# Design review of a minibinder against rubrerythrin

The site on rubrerythrin from Anaerostipes posed a problem of mixed chemistry. Its helices and loops presented aromatic and aliphatic side chains among polar groups and exposed backbone, so a binder had to cover greasy surface without leaving hydrogen-bonding groups buried and unpaired. All structures and binding effects described here were predicted by computation, and none was measured.

Target sequence: MTFSDSYKPAVTDSRPYPPIKVARRNPRYADMIVPALRAQSSELTAITTYIYQNWIFFQKHTSLAETISKIANVEMHHLQMLGTLVTLLGGDPSFAQDTCQCWTGNAPGYTHNIRKAMKDNVEAEEAAANFYLETASKIQDQFVCAVLNRIAMDEKIHAKIFRHYLNNLSC

Starting binder, a helical minibinder of 73 residues: SLEKLKEKVKKKEIKSLDDYFKGLKQLLLEAGKDAKKEKSEEDQKEKFKENLDKAIKLLNEFFRESGFFKKLQ

The two are predicted to dock like this:
Amino acid sequence: MTFSDSYKPAVTDSRPYPPIKVARRNPRYADMIVPALRAQSSELTAITTYIYQNWIFFQKHTSLAETISKIANVEMHHLQMLGTLVTLLGGDPSFAQDTCQCWTGNAPGYTHNIRKAMKDNVEAEEAAANFYLETASKIQDQFVCAVLNRIAMDEKIHAKIFRHYLNNLSC
Amino acid sequence: SLEKLKEKVKKKEIKSLDDYFKGLKQLLLEAGKDAKKEKSEEDQKEKFKENLDKAIKLLNEFFRESGFFKKLQ
């Protein structure tokens, strides 16, 4: 526990966030980004998963739980950035879907097994980073791409943090 | 409680996307605090699921009723 208590990583990339703006309205680009708000593997799912993990791991793994809470705050900021971006592009940033079941409380990862939780978190963060980079590669708006690429850098940092915990668990 | 938070959100005029996402953050954190009051891990999980569903439904209802985002587009 002493070793893990000294691990206090930065939870964001060191570069400032870019301004949240768009070159022009483009609802098609909004549709490409909307899954990041409310799909099964969305920022909302990450936020709620990490809120849950913070309080279930707090007693036995306090330092890890505190780091998870800091990451959840970053994901909340990402959600706000993306919601703003979707709105500026002419999309609907709400969490309702027109024809399908909306995001529900079943989406979060509820495992109490800390090794599985860290492994699942690594996979989710790596998938998120890839999603943002791939989405940016298909968009020709420099302001939108700057936002997506910058968020992807944070997700890569989160994956490294969770992999650190995964590799340093005694069980 | 979540009901008191619902009343506070309804009374607060949402004037910006910033206010909207701050409200979401508050609802998600309160959902967790409320669920943590349950005695067992299974009850805590089920209460959190229920509270998340209620929080998202409340936010969606406010979004649709306010017309706020139509004015922003």
């Amino acid at each position: 526990m002493t070793f893990s208590d000294s691990y206090k990583p930065a939870v964001t990339d060191s570069r400032p966030y870019p301004p949240i703006k768009v070159a022009r309205r483009n609802p098609r680009y909004a549709d490409m980004i909307v899954p990041a708000l409310r799909a099964q593997s969305s920022e909302l799912t990450a936020i709620t998963t990490y809120i849950y993990q913070n309080w279930i791991f707090f007693q036995k793994h306090t330092s890890l739980a505190e780091t998870i809470s800091k990451i959840a705050n970053v994901e909340m900021h990402h959600l706000q950035m993306l919601g703003t971006l979707v709105t500026l592009l002419g999309g609907d940033p709400s969490f309702a879907q027109d024809t399908c079941q909306c995001w529900t409380g079943n989406a979060p990862g509820y495992t109490h097994n800390i090794r599985k939780a860290m492994k699942d978190n690594v996979e989710a963060e790596e998938a998120a980073a890839n999603f943002y980079l791939e989405t940016a590669s298909k968009i020709q708006d420099q302001f939108v791409c700057a936002v997506l690429n910058r968020i992807a850098m944070d997700e890569k940092i989160h994956a490294k943090i969770f992999r650190h915990y995964l590799n340093n668990l005694s069980c | 409680s979540l009901e008191k938070l619902k009343e506070k959100v309804k009374k607060k005029e949402i004037k910006s996307l910033d206010d909207y996402f701050k409200g979401l953050k508050q609802l998600l954190l309160e959902a967790g605090k409320d669920a943590k009051k349950e005695k067992s891990e299974e009850d805590q999980k089920e209460k959190f699921k229920e509270n998340l569903d209620k929080a998202i439904k409340l936010l969606n209802e406010f979004f649709r009723e306010s017309g706020f985002f139509k004015k922003l587009q």

In each round, a script made one edit to the working design, meaning the best binder up to that point. Edited residues always belonged to the binder.

Round 1. F69→M, in the binder's third helix, left the design about as likely to bind, by the model. The phenylalanine had rested against target loop residue P93, and methionine kept that contact while also reaching D92. A flexible chain apparently served as well as the ring, but with no advantage the edit was not kept.

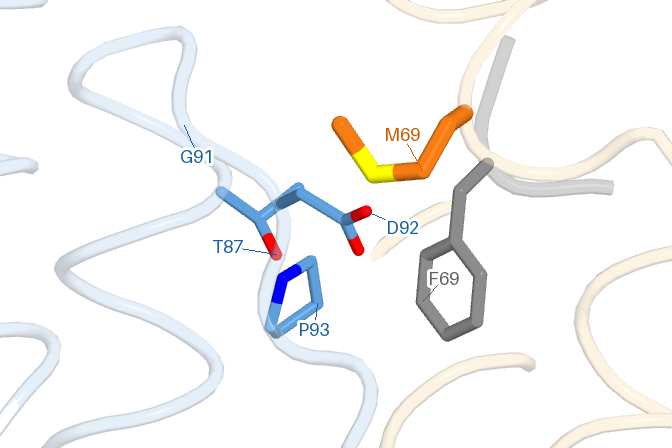
F69→M near target T87, G91, D92 and P93, with the old side chain in gray, the new one in orange and target residues in blue. Dashes in these pictures mark polar contacts in a single prediction; the text goes by what most predictions agree on, which may be fewer bonds.

Round 2. With F48→H in the second helix, the model judged binding less likely. The phenylalanine had spanned target T48, I51, Y52, W55 and Y110, whereas histidine reached only Y52 and Y110. Hydrogen bonds from binder E41 and K49 to target H112 and N106 also disappeared. The smaller, more polar ring probably could not fill this largely aromatic patch, and F48 stayed.

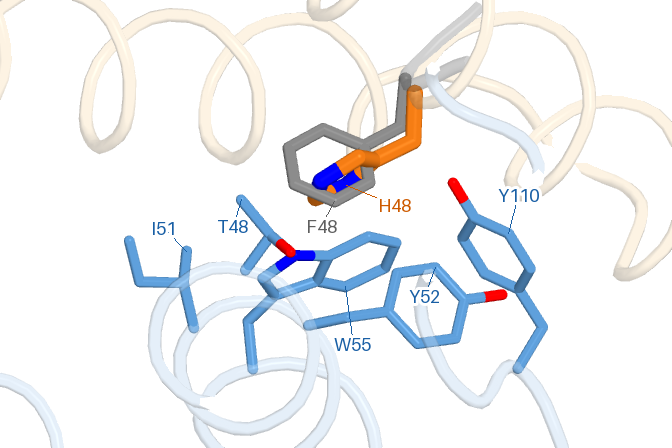
F48→H among target T48, I51, Y52, W55 and Y110.

Round 3. L52→I, one turn along the same helix, lowered the predicted likelihood of binding. Isoleucine retained the leucine's contacts with target T48, W103 and G105 and added P108. Elsewhere, binder I56 gained target L44 and binder L17 lost target T87. These contacts did not explain the decline, although branching next to the backbone may have fitted the helix less well. Leucine was retained.

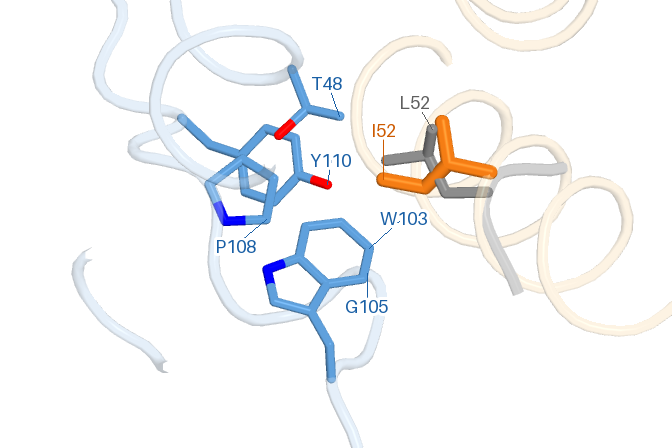
L52→I with target T48, W103, G105, P108 and Y110.

Round 4. E41→S, early in the second helix, made binding neither more nor less likely in the model. Glutamate had lain against target H112 and hydrogen-bonded to it, while the short serine only grazed H112 and Y52. That bond seemed to be worth little, perhaps because water could replace it. The working design was unchanged.

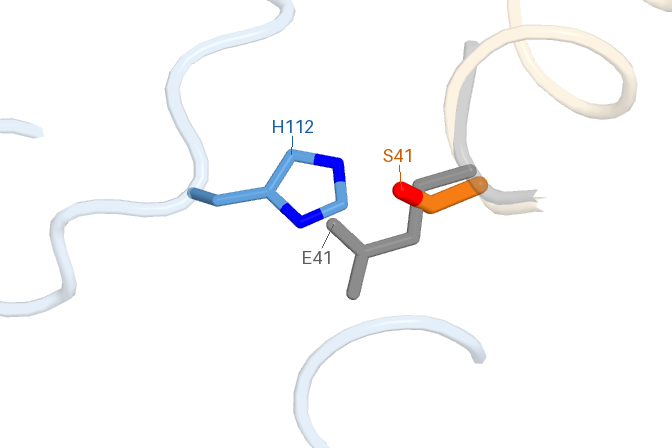
E41→S beside target H112.

Round 5. After Q73→R at the binder's C-terminus, the computed chance of binding was about the same. Glutamine's hydrogen bond to the backbone of target G91 was lost, and arginine put a positive charge near target R25. Both changes would usually be unfavorable, but a mobile chain end may have absorbed them. The edit was set aside.

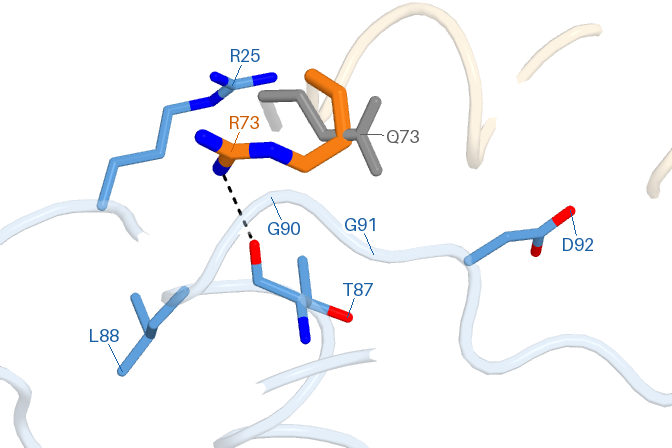
Q73→R near target R25, T87, L88, G90, G91 and D92.

Round 6. N60→W, in the second helix, made the design far less likely to bind, by the model. Asparagine had sat against target A96, but tryptophan lay against S94 instead. On the binder's first helix, L17 lost target T87 and L29 lost target M76. Those distant losses suggested that replacing a compact polar group with a large ring beside this loop disturbed the seating of the whole binder. N60 stayed.

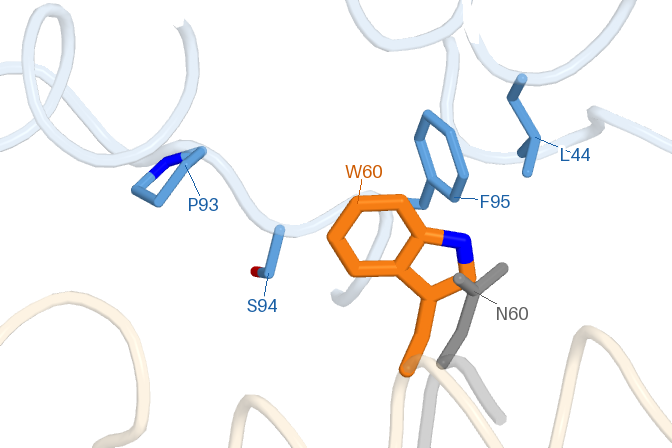
N60→W, with the old binder laid onto the new pose, near target L44, P93, S94 and F95.

Round 7. The model found the design about equally likely to bind after K49→V in the second helix. Valine preserved the lysine's packing against target G105 and Y110 but could not form its hydrogen bond to N106. Binder Q73 picked up target G90, and binder Y20 lost target F95. The lysine's charged tip appeared dispensable, though valine offered no gain and was not adopted.

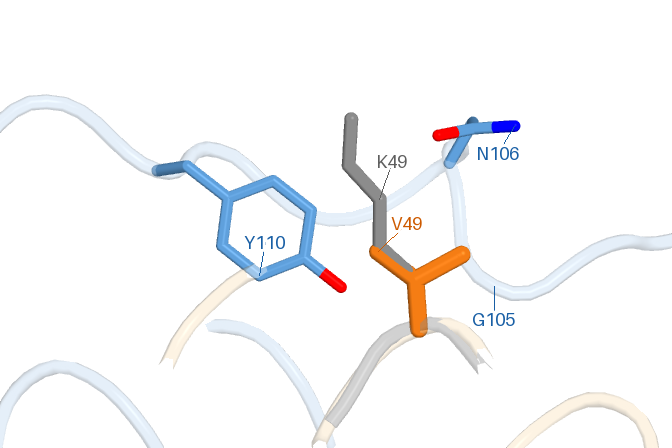
K49→V with target G105, N106 and Y110.

Round 8. Y20→L, in the first helix, left binding less likely by prediction. Tyrosine had leaned on target F95, while leucine made no consistent contact with the target. Binder L17, F21 and L29 also lost target T87, G83 and M76, respectively, although binder F69 and Q73 gained T87. The tyrosine may have helped position the first helix, and it was kept.

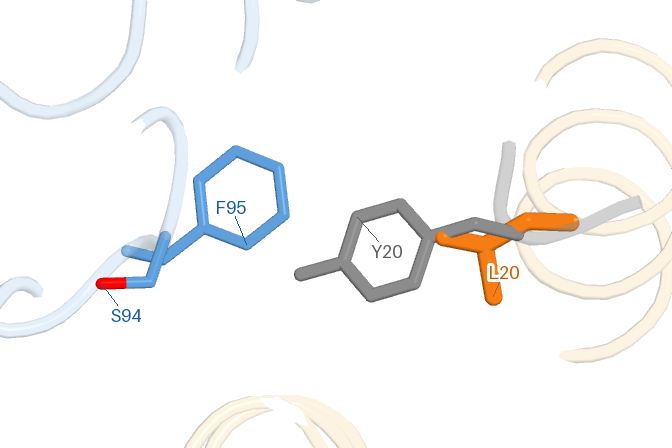
Y20→L near target S94 and F95.

Round 9. F63→M, late in the second helix, had no clear effect on the modelled likelihood of binding. The ring had touched target D92 and S94, and methionine held only S94. Binder N60 gained a hydrogen bond to the backbone of target A96, while binder L72 lost target T87. These shifts may have offset one another, and the edit was not carried forward.

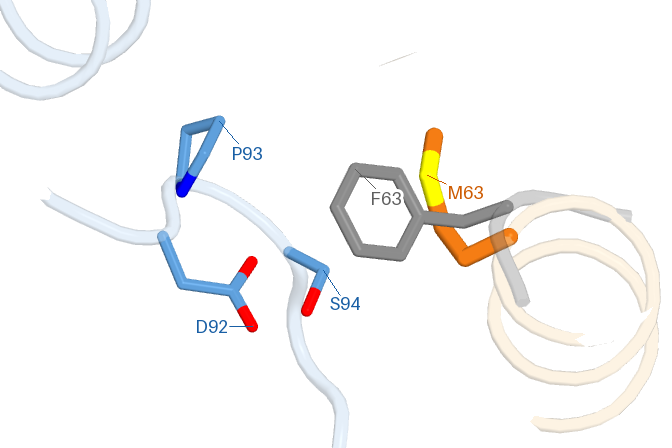
F63→M beside target D92, P93 and S94.

Round 10. K25→F, in the first helix, made the design more likely to bind, by the model. Lysine had reached only target M76, whereas phenylalanine covered M76, L79 and Q80. A broad, uncharged ring plausibly suited the methionine and leucine on this target helix, shielding them from water without bringing a charge alongside. The F25 variant became the working design.

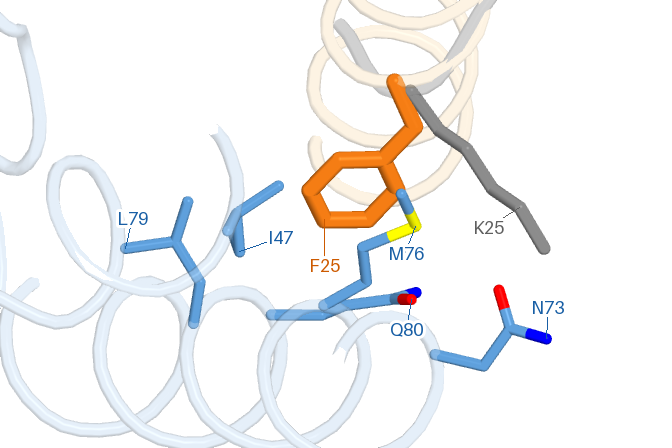
K25→F among target I47, N73, M76, L79 and Q80.

Round 11. N60→M was predicted to make binding less likely than for the new working design. Methionine touched target A96 just as asparagine had, so the contacts alone gave no explanation. Taken with the tryptophan result, it suggested that a small amide suited the backbone of this target loop better than a larger, nonpolar side chain. Asparagine remained.

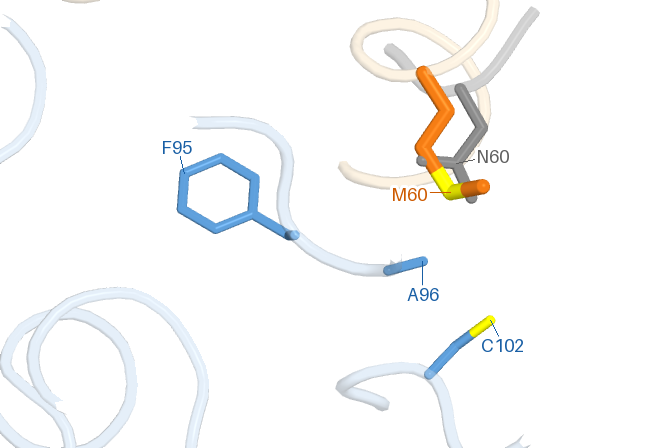
N60→M near target F95, A96 and C102.

Round 12. With L59→I in the second helix, binding became more likely in the model. Both side chains only brushed target F95. Neighboring binder N60, however, gained packing against target F95 and a hydrogen bond to the backbone of A96, while binder F48 lost target T48. The benefit may have come indirectly through the seating of N60, though the same hydrogen bond had appeared in round 9 without a net gain. I59 joined F25 in the working design.

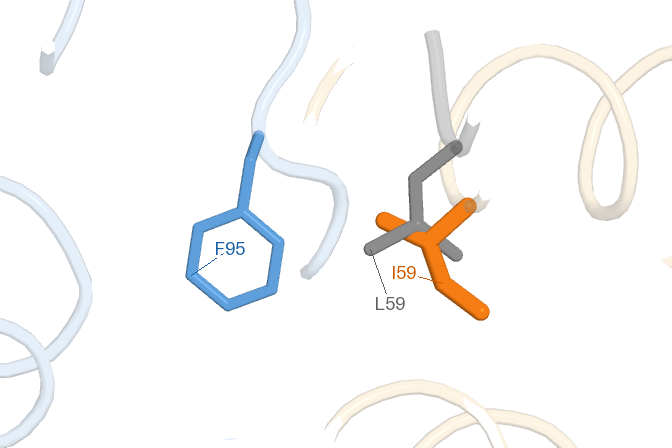
L59→I beside target F95.

Round 13. F69→L, in the third helix, left the predicted odds of binding essentially level. Contact moved from target P93 to D92, and binder I56 gained target L44. As with methionine earlier, this position seemed indifferent to the exact shape of its nonpolar side chain. The working design kept F69.

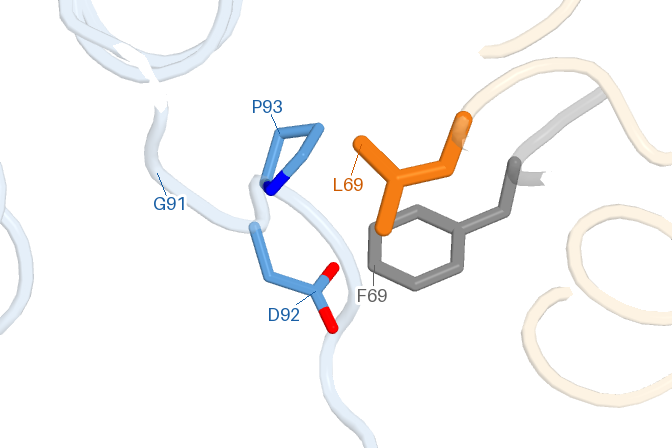
F69→L near target G91, D92 and P93.

Round 14. The model rated the design less likely to bind after Y20→F. The ring still met target F95, while binder F48 regained target T48 and binder I56 added target L44 and F95, so lost packing did not account for the result. Since leucine had also fared worse, the tyrosine hydroxyl may have mattered, although no target partner for it was evident. Y20 stayed.

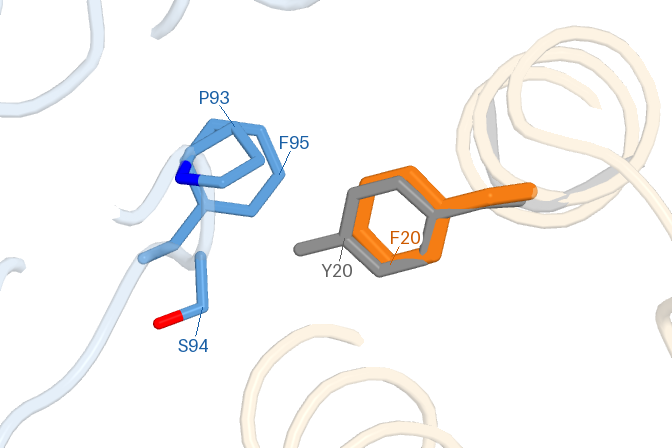
Y20→F with target P93, S94 and F95.

Round 15. F25→L reduced the computed likelihood of binding. In the working design, phenylalanine lay over target M76 and L79, whereas leucine touched M76 and Q80. Binder D18 lost its hydrogen bond to target Q80, and binder L17 gained target P93. Neither leucine nor the original lysine reached target L79, which suggested that the ring's reach mattered beyond simple hydrophobicity. The edit was dropped.

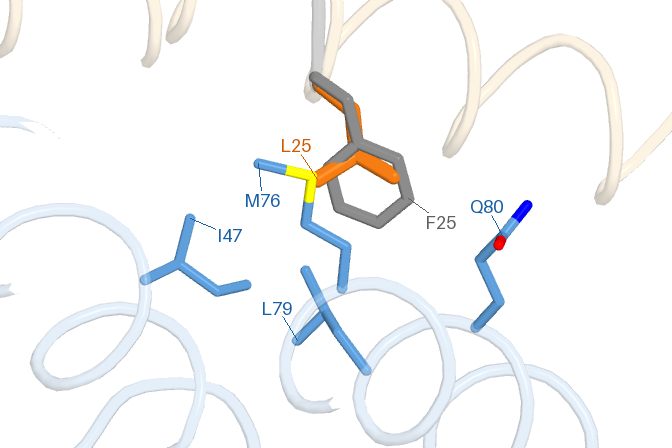
F25→L among target I47, M76, L79 and Q80.

Round 16. F21→M, in the first helix, gave a design less likely to bind, according to the model. Phenylalanine had bridged target L79, Q80 and G83 on a helix and F95 on a loop, and methionine kept only L79 and Q80. New contacts from binder L17 to target G83 and P93, and from binder I56 to target L44, evidently did not compensate. The rigid ring probably filled this junction better, and it was retained.

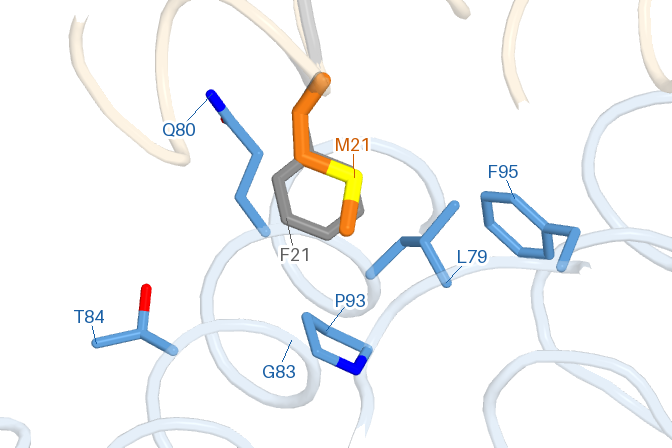
F21→M with target L79, Q80, G83, T84, P93 and F95.

Round 17. After K36→R, late in the first helix, predicted binding was about as likely as before. Both side chains lay against target W55, although binder Q44 lost its own contact with that ring. Either long, positively charged chain seemed an adequate partner for the tryptophan, and the working design kept lysine.

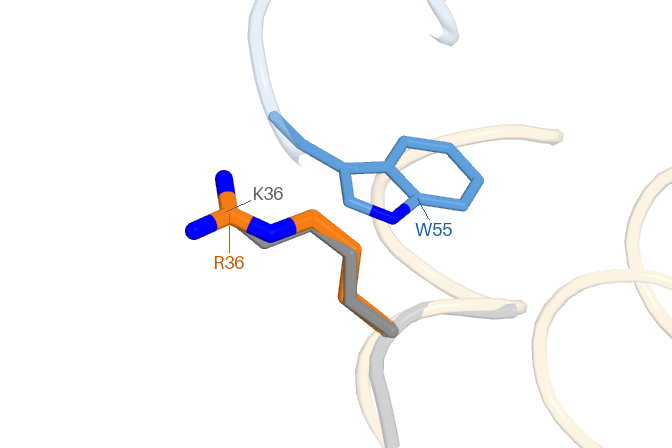
K36→R beside target W55.

The best design overall carried K25→F and L59→I. By the model, it was far more likely to bind than the starting binder, and its interface was predicted with confidence.

Final binder: SLEKLKEKVKKKEIKSLDDYFKGLFQLLLEAGKDAKKEKSEEDQKEKFKENLDKAIKLINEFFRESGFFKKLQ

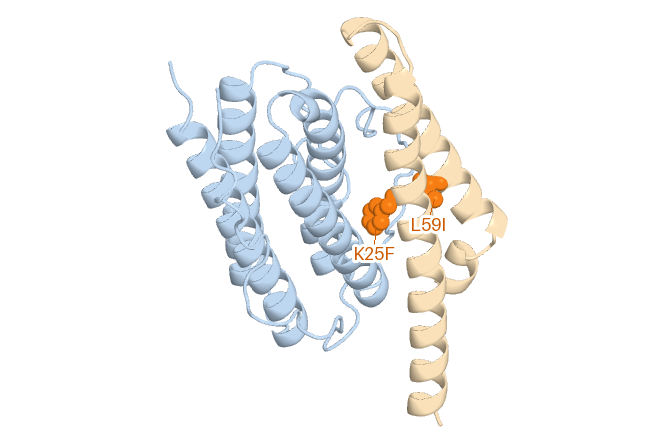
The whole final complex, with the target in pale blue, the binder in pale orange and the side chains changed by K25→F and L59→I as orange spheres.

For this target, the predictions favored aromatic rings over the nonpolar patches. Binder F21 and F25 covered the target helix around M76 and L79, with F21 also reaching target F95, while binder F48 met target I51, Y52, W55 and Y110. Along the target loop containing F95 and A96, they favored tyrosine at binder position 20, the small polar asparagine at 60, and isoleucine over leucine at 59. At binder position 52, beside target W103, leucine was preferred over isoleucine.

Binder positions 36, 41, 49, 63, 69 and 73 tolerated the edits tried without predicted gain, even where a hydrogen bond was lost. The edits to avoid, by the model, were smaller or nonaromatic replacements for the phenylalanines at 21, 25 and 48, seemingly conservative swaps at 20 and 52, and larger nonpolar residues at 60, above all tryptophan.